Mutating a nanobody against a Devosia DUF6894 family protein

The target is a DUF6894 family protein from Devosia, possibly one domain of it: MSVFYFDVVQNGDLEIDHVGIECRNIEHAQAEAQRAAMEMAMELGASELVLKIVVADQNYRQVLWLTIMIASGEIQPLAETRH

The starting nanobody, numbered sequentially along its chain: QVQLVESGGGSVQAGGSLRLSCAASGNTLRIYLMGWFRQAPGKEREGVAALRTRIGVTYYADSVKGRFTVSLDNAKNTVYLQMNSLKPEDTALYYCAASNPRSWFGELVEERYNYWGQGTQVTVSA

Backbone model:
């Protein structure tokens, strides 16, 4: 068990984790980051989202990151239908 | 400002059930995470259950999974903790807590919570 820190960048806004979470190992910390990213995407509900989570160990060394990007655009109908 | 008031504590025999309530008042539209914590005599306060109010996702300590259920009544701004199959080890002072910031991690970590109730006692006899 060791403490990991989860800094979050949401659409360019950084939130530094000063508290941390006790995890069994780095694989557990990665799973926690993945769970949280999916839940953040559900709660925010945005049609466009750029989310980055940077995970640091108890010595504040960055050990992994992940990014979720949601982007959408409307394709003008019927302009592309004959392919 | 948010105020939290717990109720529903009491004494039961092992194997029994209790339902705790936590009524929230004040600026409740900005509450995204609500949780239940407990403190037994001589022990540190520990997270029991939590719920994300906007998406309904729930979190449980391993010691209570399958026995306790956290739920929310949005119309009443009230969070419940249904405690089934109670054991003497569940004896503790139970606190309701809420987090104003968007706390995405540590849903059972008390440092992530800004608002606290006064607590309600649960006593489980062998």
């Amino acid at each position: 068990m060791s403490v990991f820190y989860f800094d979050v960048v949401q659409n360019g806004d950084l939130e530094i984790d000063h508290v941390g979470i006790e995890c069994r190992n780095i694989e557990h910390a990665q799973a926690e980051a993945q769970r949280a990213a999916m839940e953040m995407a559900m709660e925010l509900g945005a049609s466009e989202l750029v989310l980055k989570i940077v995970v640091a160990d108890q010595n504040y060394r960055q050990v992994l990151w992940l990014t979720i990007m949601i982007a959408s655009g409307e394709i003008q109908p019927l302009a592309e239908t004959r392919h | 400002q948010v105020q939290l008031v717990e109720s529903g504590g009491g004494s039961v025999q092992a194997g029994g059930s209790l339902r705790l309530s936590c009524a929230a008042s004040g600026n409740t539209l900005r509450i995204y995470l609500m949780g239940w914590f407990r403190q037994a005599p001589g022990k540190e306060r520990e997270g029991v259950a939590a719920l994300r109010t906007r998406i309904g996702v729930t979190y449980y300590a391993d010691s209570v999974k399958g026995r306790f259920t956290v739920s929310l009544d949005n119309a009443k701004n009230t969070v419940y903790l249904q405690m089934n199959s109670l054991k003497p080890e569940d004896t503790a002072l139970y606190y309701c807590a809420a987090s104003n910031p968007r706390s995405w991690f540590g849903e059972l970590v008390e440092e992530r919570y800004n608002y606290w109730g006064q607590g309600t006692q649960v006593t489980v006899s062998a």

All structures and binding effects here are computed, not measured.

The starting nanobody is the first template, the design to beat. One variant changes its CDR3: S to P at position 103 and E to I at 107. S103 has no steady target contact, while E107 forms a salt bridge with target R35 near the acidic E32 and E39. Is this variant worth synthesizing for tighter binding?

Prediction: Probably not; binding looks unchanged, and the template stays. Neither new residue makes steady contact. Relief from charge repulsion may offset the lost bridge.

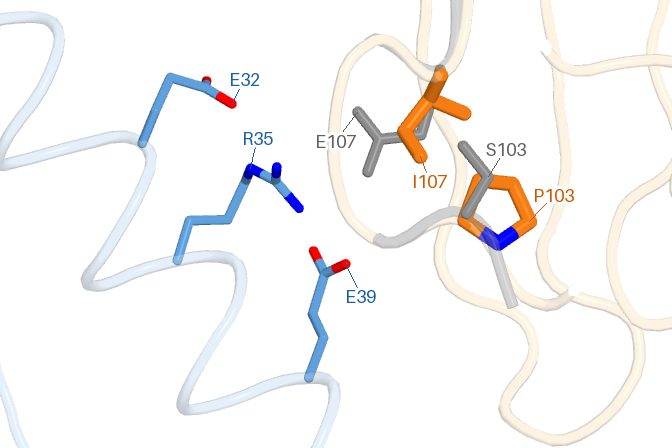
Binder positions 107 (E to I) and 103 (S to P), old side chains gray and new orange, with target E32, R35 and E39 in blue. Each close-up shows one of several predicted models, with close polar atoms joined by dashes; the text goes by what most predictions agree on, which may be fewer bonds.

In CDR2, binder R54 rests against target E43, and binder I55 against the target's helical E39, M42 and E43. N100 in CDR3 has no steady contact. What's the likely effect of R to I at position 54, I to T at 55 and N to T at 100?

Prediction: Likely no real change, so none is kept. I54 still meets E43, and the smaller T55 loses E39. Binder W104 gains target L44 while binder R112 loses a hydrogen bond to target G20's backbone, changes that may cancel.

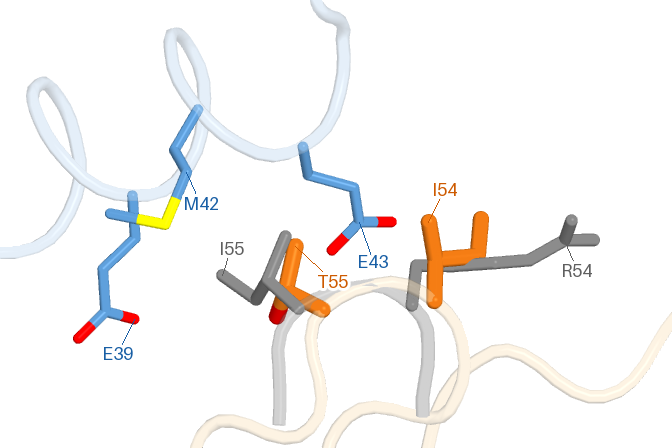
I to T at 55 and R to I at 54, with target E39, M42 and E43.

Binder L33 in CDR1 has no steady contact, whereas I55 lies against target E39, M42 and E43. Can I order L to I at position 33 with I to T at 55 without worrying about losing binding?

Prediction: No, binding likely drops, and the template stands. No reliable bound structure emerges. T55 was tolerated before, so suspicion falls on I33, though contacts offer no explanation.

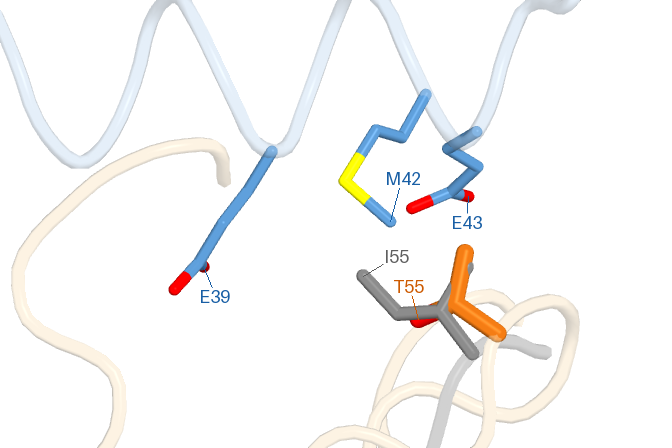
I to T at 55, with target E39, M42 and E43.

Binder R54 touches target E43, and binder E107 pairs with target R35. Give a verdict on R to T at position 54 with E to Q at 107: tighter, looser or the same?

Prediction: The same, leaving the template in place. T54's hydroxyl hydrogen-bonds to E43, but neutral Q107 only grazes R35, and binder Y59 loses its hydrogen bond to R35. The polar gains and losses may balance.

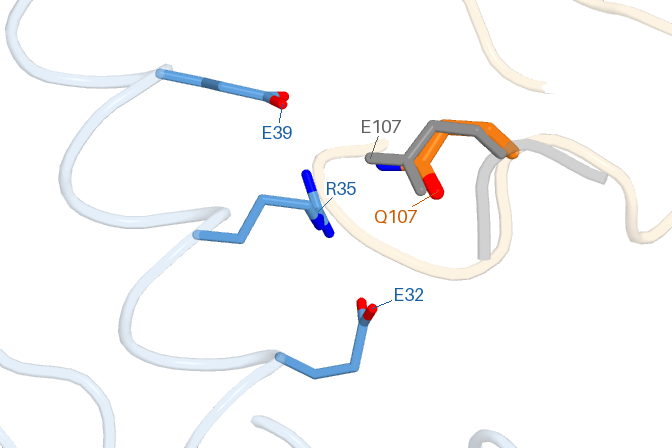
E to Q at 107, with target E32, R35 and E39.

In CDR2, binder R52 forms a salt bridge with target E39 near the like-charged target R35, and binder V57 brushes E39. Is a variant with R to V at position 52 and V to I at 57 worse at binding than the template?

Prediction: Yes, far worse, and it is discarded. Its placement on the target is uncertain. Losing a positive charge facing the acidic helix is a plausible cause, though I57 could contribute.

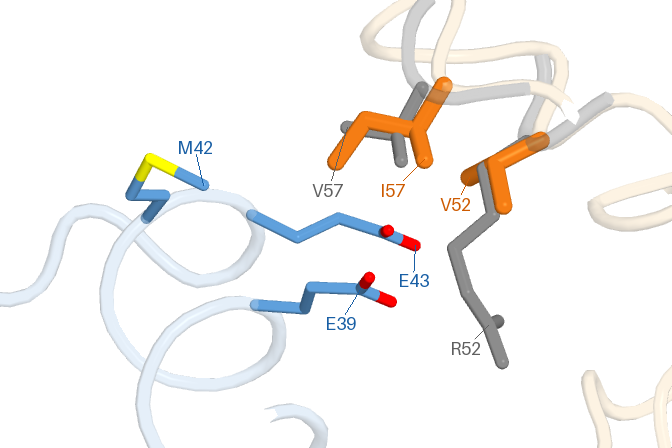
R to V at 52 and V to I at 57, with target E39, M42 and E43.

Binder R54 still touches target E43, and binder E107 sits among target E32, R35 and E39. Would ordering R to I at position 54 with E to I at 107 give me a better binder?

Prediction: Yes, a better binder, which becomes the template. I54 packs against E43, I107 makes no steady contact, and binder R52 gains a salt bridge to E43. Hydrogen bonds to target R35 and G20 are lost. The new bridge and reduced repulsion may help, but each mutation appeared earlier without a gain, so neither earns sole credit.

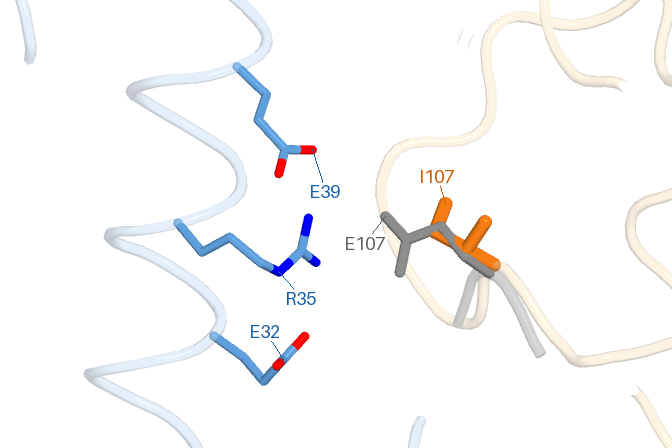
E to I at 107, with target E32, R35 and E39.

Binder I55 touches target E39, M42 and E43. F105 in CDR3 nestles against target F6, I21 and I53 on strands and A33 and A36 on the helix. Is I to R at position 55 with F to V at 105 worth synthesizing?

Prediction: No, it probably binds far worse, so the template stays. R55 keeps only M42, and V105 only F6 and I21. Valine seems too small for this hydrophobic patch, although the long, charged R55 may also hurt.

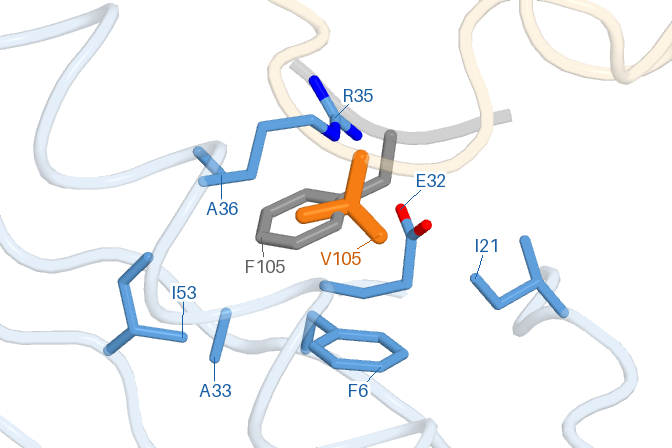
F to V at 105, with target F6, I21, E32, A33, R35, A36 and I53.

Binder I55 retains its contacts with target E39, M42 and E43, while N100 and P101 in CDR3 have no steady ones. What's the likely effect of I to T at position 55, N to T at 100 and P to R at 101?

Prediction: Likely a gain in binding, and all three join the template. T55 touches M42 and E43, and binder F105 now reaches target V8. T100 and R101 make no steady contact, so any benefit from them may come through loop shape or overall charge.

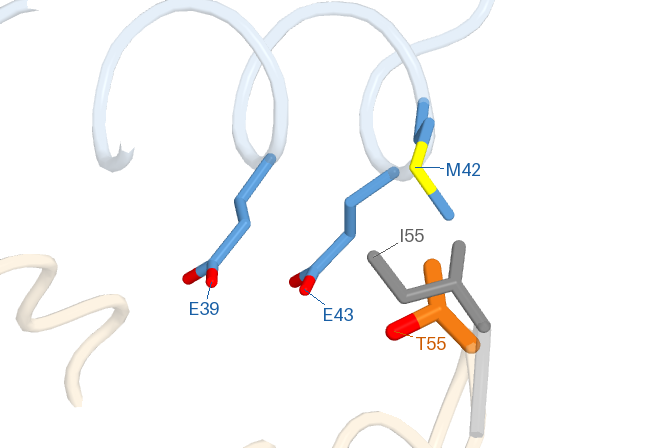
I to T at 55, with target E39, M42 and E43.

Y59 in CDR2 hydrogen-bonds to and packs against target E39. R102 in CDR3 forms a salt bridge with target E43 and touches L44. Can I safely order Y to N at position 59 with R to E at 102?

Prediction: No, binding likely drops sharply, and neither is kept. No dependable complex is modelled. N59 may be too short for E39, and E102 would set a negative charge against E43.

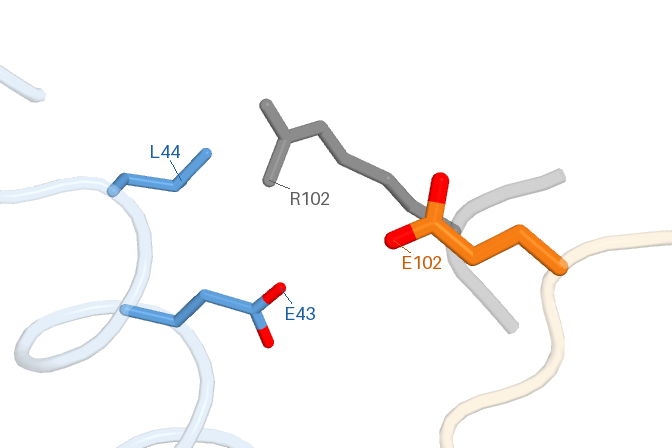
R to E at 102, with target E43 and L44.

Binder Y32 in CDR1 grazes target E43, and binder T55 sits against target M42 and E43. Tighter, looser or the same for Y to Q at position 32 with T to F at 55?

Prediction: Much looser, so the template holds. The binding position is unresolved. A phenyl ring may crowd a site that accepts isoleucine and threonine, but Q32 cannot be excluded as the cause.

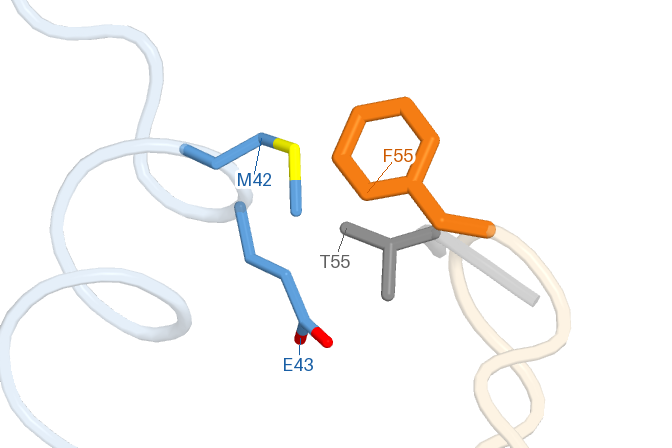
T to F at 55, with target M42 and E43.

In CDR3, S103 has no steady contact and V109 brushes target V19. Is a variant with S to P at position 103 and V to S at 109 worse at binding than the template?

Prediction: No, it's better, and it becomes the template. Contacts do not explain this: neither new residue makes a steady one, and packing against target L44 and V8 is lost. Proline might stiffen the loop, though its earlier variant showed no gain.

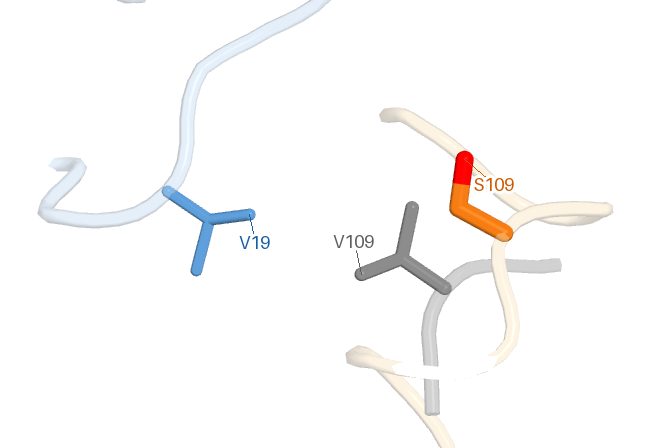
V to S at 109, with target V19.

G106 in CDR3 has no side chain and only skims target I21. Would ordering G to R at position 106 give me a better binder?

Prediction: Yes, a better binder, and the new template. R106 forms a salt bridge with D17 in a target loop and packs against target V19 and I21. Binder W104 regains target L44 and F105 adds V8 and E32, while binder R112 leaves V19. Arginine probably suits this spot because its stem covers hydrophobic residues while its tip reaches an acid.

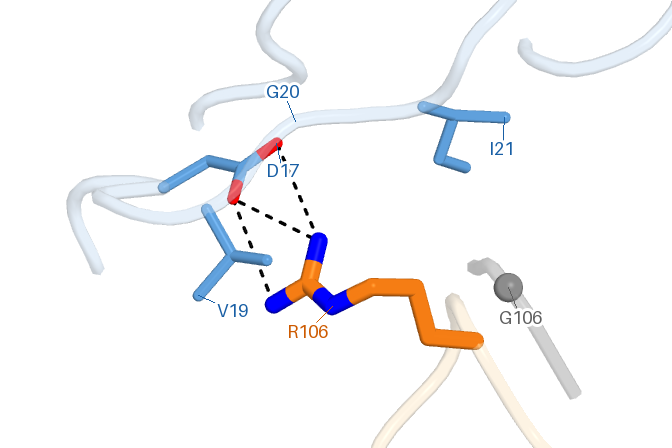
G to R at 106, with target D17, V19, G20 and I21.

Binder Y59 meets target E39 through both packing and a hydrogen bond. Is Y to M at position 59 worth synthesizing?

Prediction: No, it probably binds far worse, and Y59 stays. No trustworthy bound arrangement is found. This lone mutation shows that Y59 matters, probably for its ring and hydroxyl, both absent from methionine.

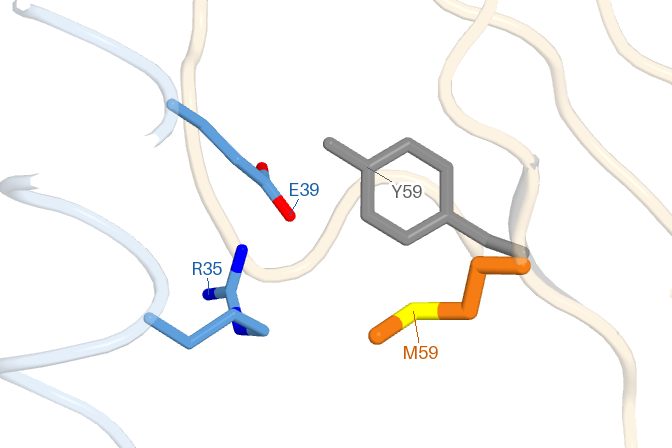
Y to M at 59, laid onto the earlier design's pose, with target R35 and E39.

Binder T55 touches target M42 and E43, and binder Y59 holds target E39. What's the likely effect of T to V at position 55 with Y to D at 59?

Prediction: Likely a large loss in binding, so both are dropped. V55 keeps only M42, D59 makes no steady contact, and binder W104 loses its backbone hydrogen bond to target R35. Short, acidic aspartate seems a poor partner for E39.

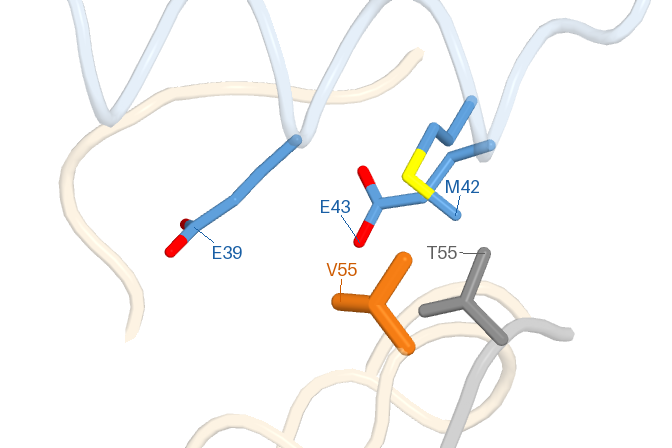
T to V at 55, with target E39, M42 and E43.

Binder R102 pairs with target E43, and binder R106 with target D17. Binder W104 lies along target E39, M40, E43 and L44, with a backbone hydrogen bond to R35. Can I order R to K at position 102, W to Y at 104 and R to S at 106 without losing binding?

Prediction: No, binding likely falls steeply, and the template is retained. The modelled complex is unreliable. Serine cannot span R106's contacts, tyrosine offers less surface than tryptophan, and lysine may pair differently, but their effects cannot be separated.

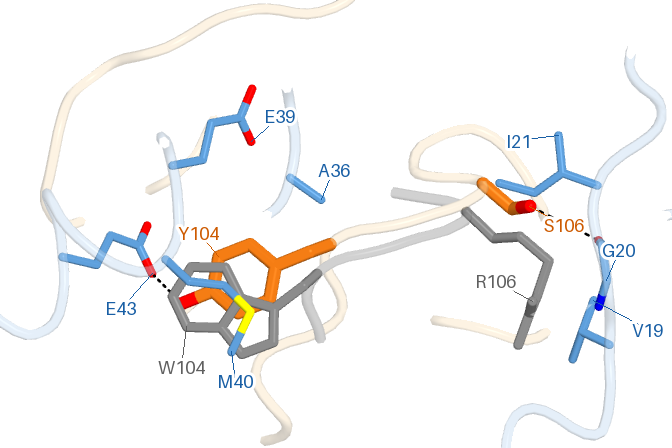
W to Y at 104 and R to S at 106, with target V19, G20, I21, A36, E39, M40 and E43.

Binder Y32 brushes target E43, T55 touches target M42 and E43, and Y59 bonds to target E39. What is the verdict on Y to L at position 32, T to V at 55 and Y to I at 59?

Prediction: Much looser, and none is adopted. No convincing placement emerges. Isoleucine cannot supply Y59's hydrogen bond, and losing that tyrosine could be enough to explain the result.

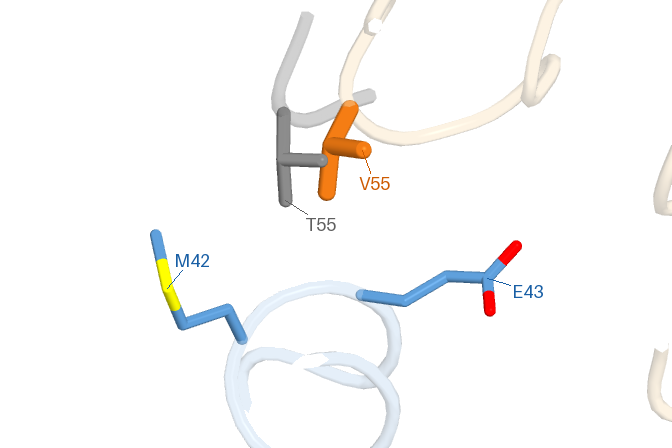
T to V at 55, with target M42 and E43.

Binder Y32 remains at the edge of target E43, and binder Y59 against target E39. Is a variant with Y to W at position 32 and Y to P at 59 worse at binding than the template?

Prediction: Yes, far worse, so the template is unchanged. W32 still only grazes E43, P59 has no steady contact, and binder R102 loses its bridge to E43. The missing Y59 is again the likely cause.

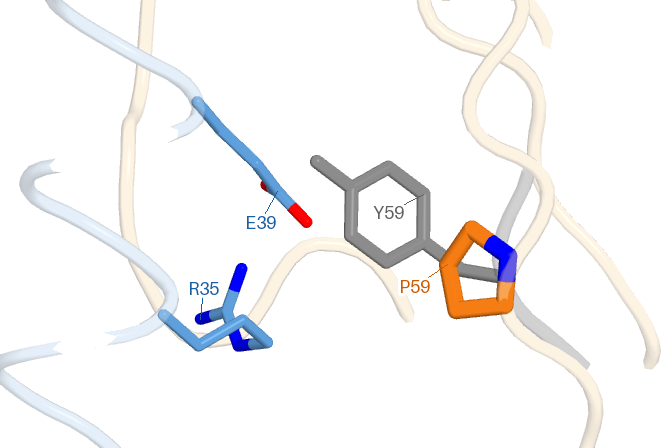
Y to P at 59, with target R35 and E39.

The best design carries I54, T55, T100, R101, P103, R106, I107 and S109. It is predicted to bind far better than the start, with a confidently modelled interface: QVQLVESGGGSVQAGGSLRLSCAASGNTLRIYLMGWFRQAPGKEREGVAALRTITGVTYYADSVKGRFTVSLDNAKNTVYLQMNSLKPEDTALYYCAASTRRPWFRILSEERYNYWGQGTQVTVSA

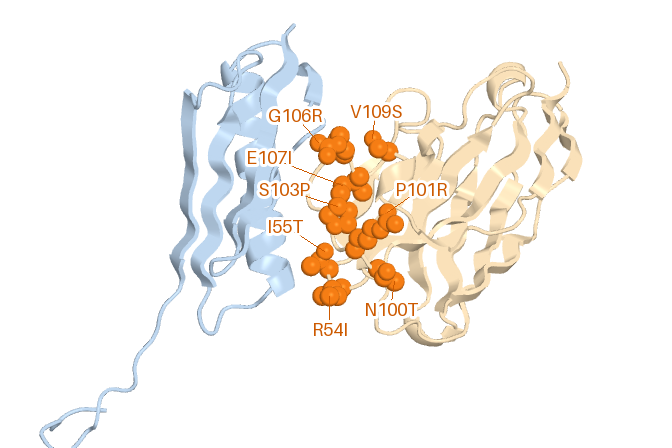
The final complex, with the target pale blue, the binder pale orange and side chains that differ from the start as orange spheres.

The predictions favor a binder that covers the target's hydrophobic surfaces and meets its acids with arginine or a hydroxyl. The best evidence supports binder Y59 against target E39, and binder R106 reaching across target V19 and I21 to D17. Grouped mutations also suggest keeping large aromatics: F105 in the patch around target F6, V8, I21, A33, A36 and I53, and W104 along target M40 and L44. Binder R52 and R102 pair with target E43, while the modestly sized I54, T55 and V57 pack along the same helix.

The predictions argue against replacing Y59, shrinking either CDR3 aromatic, putting long or bulky side chains at binder position 55, or placing acids opposite target E39 and E43. A salt bridge to target R35 appears dispensable.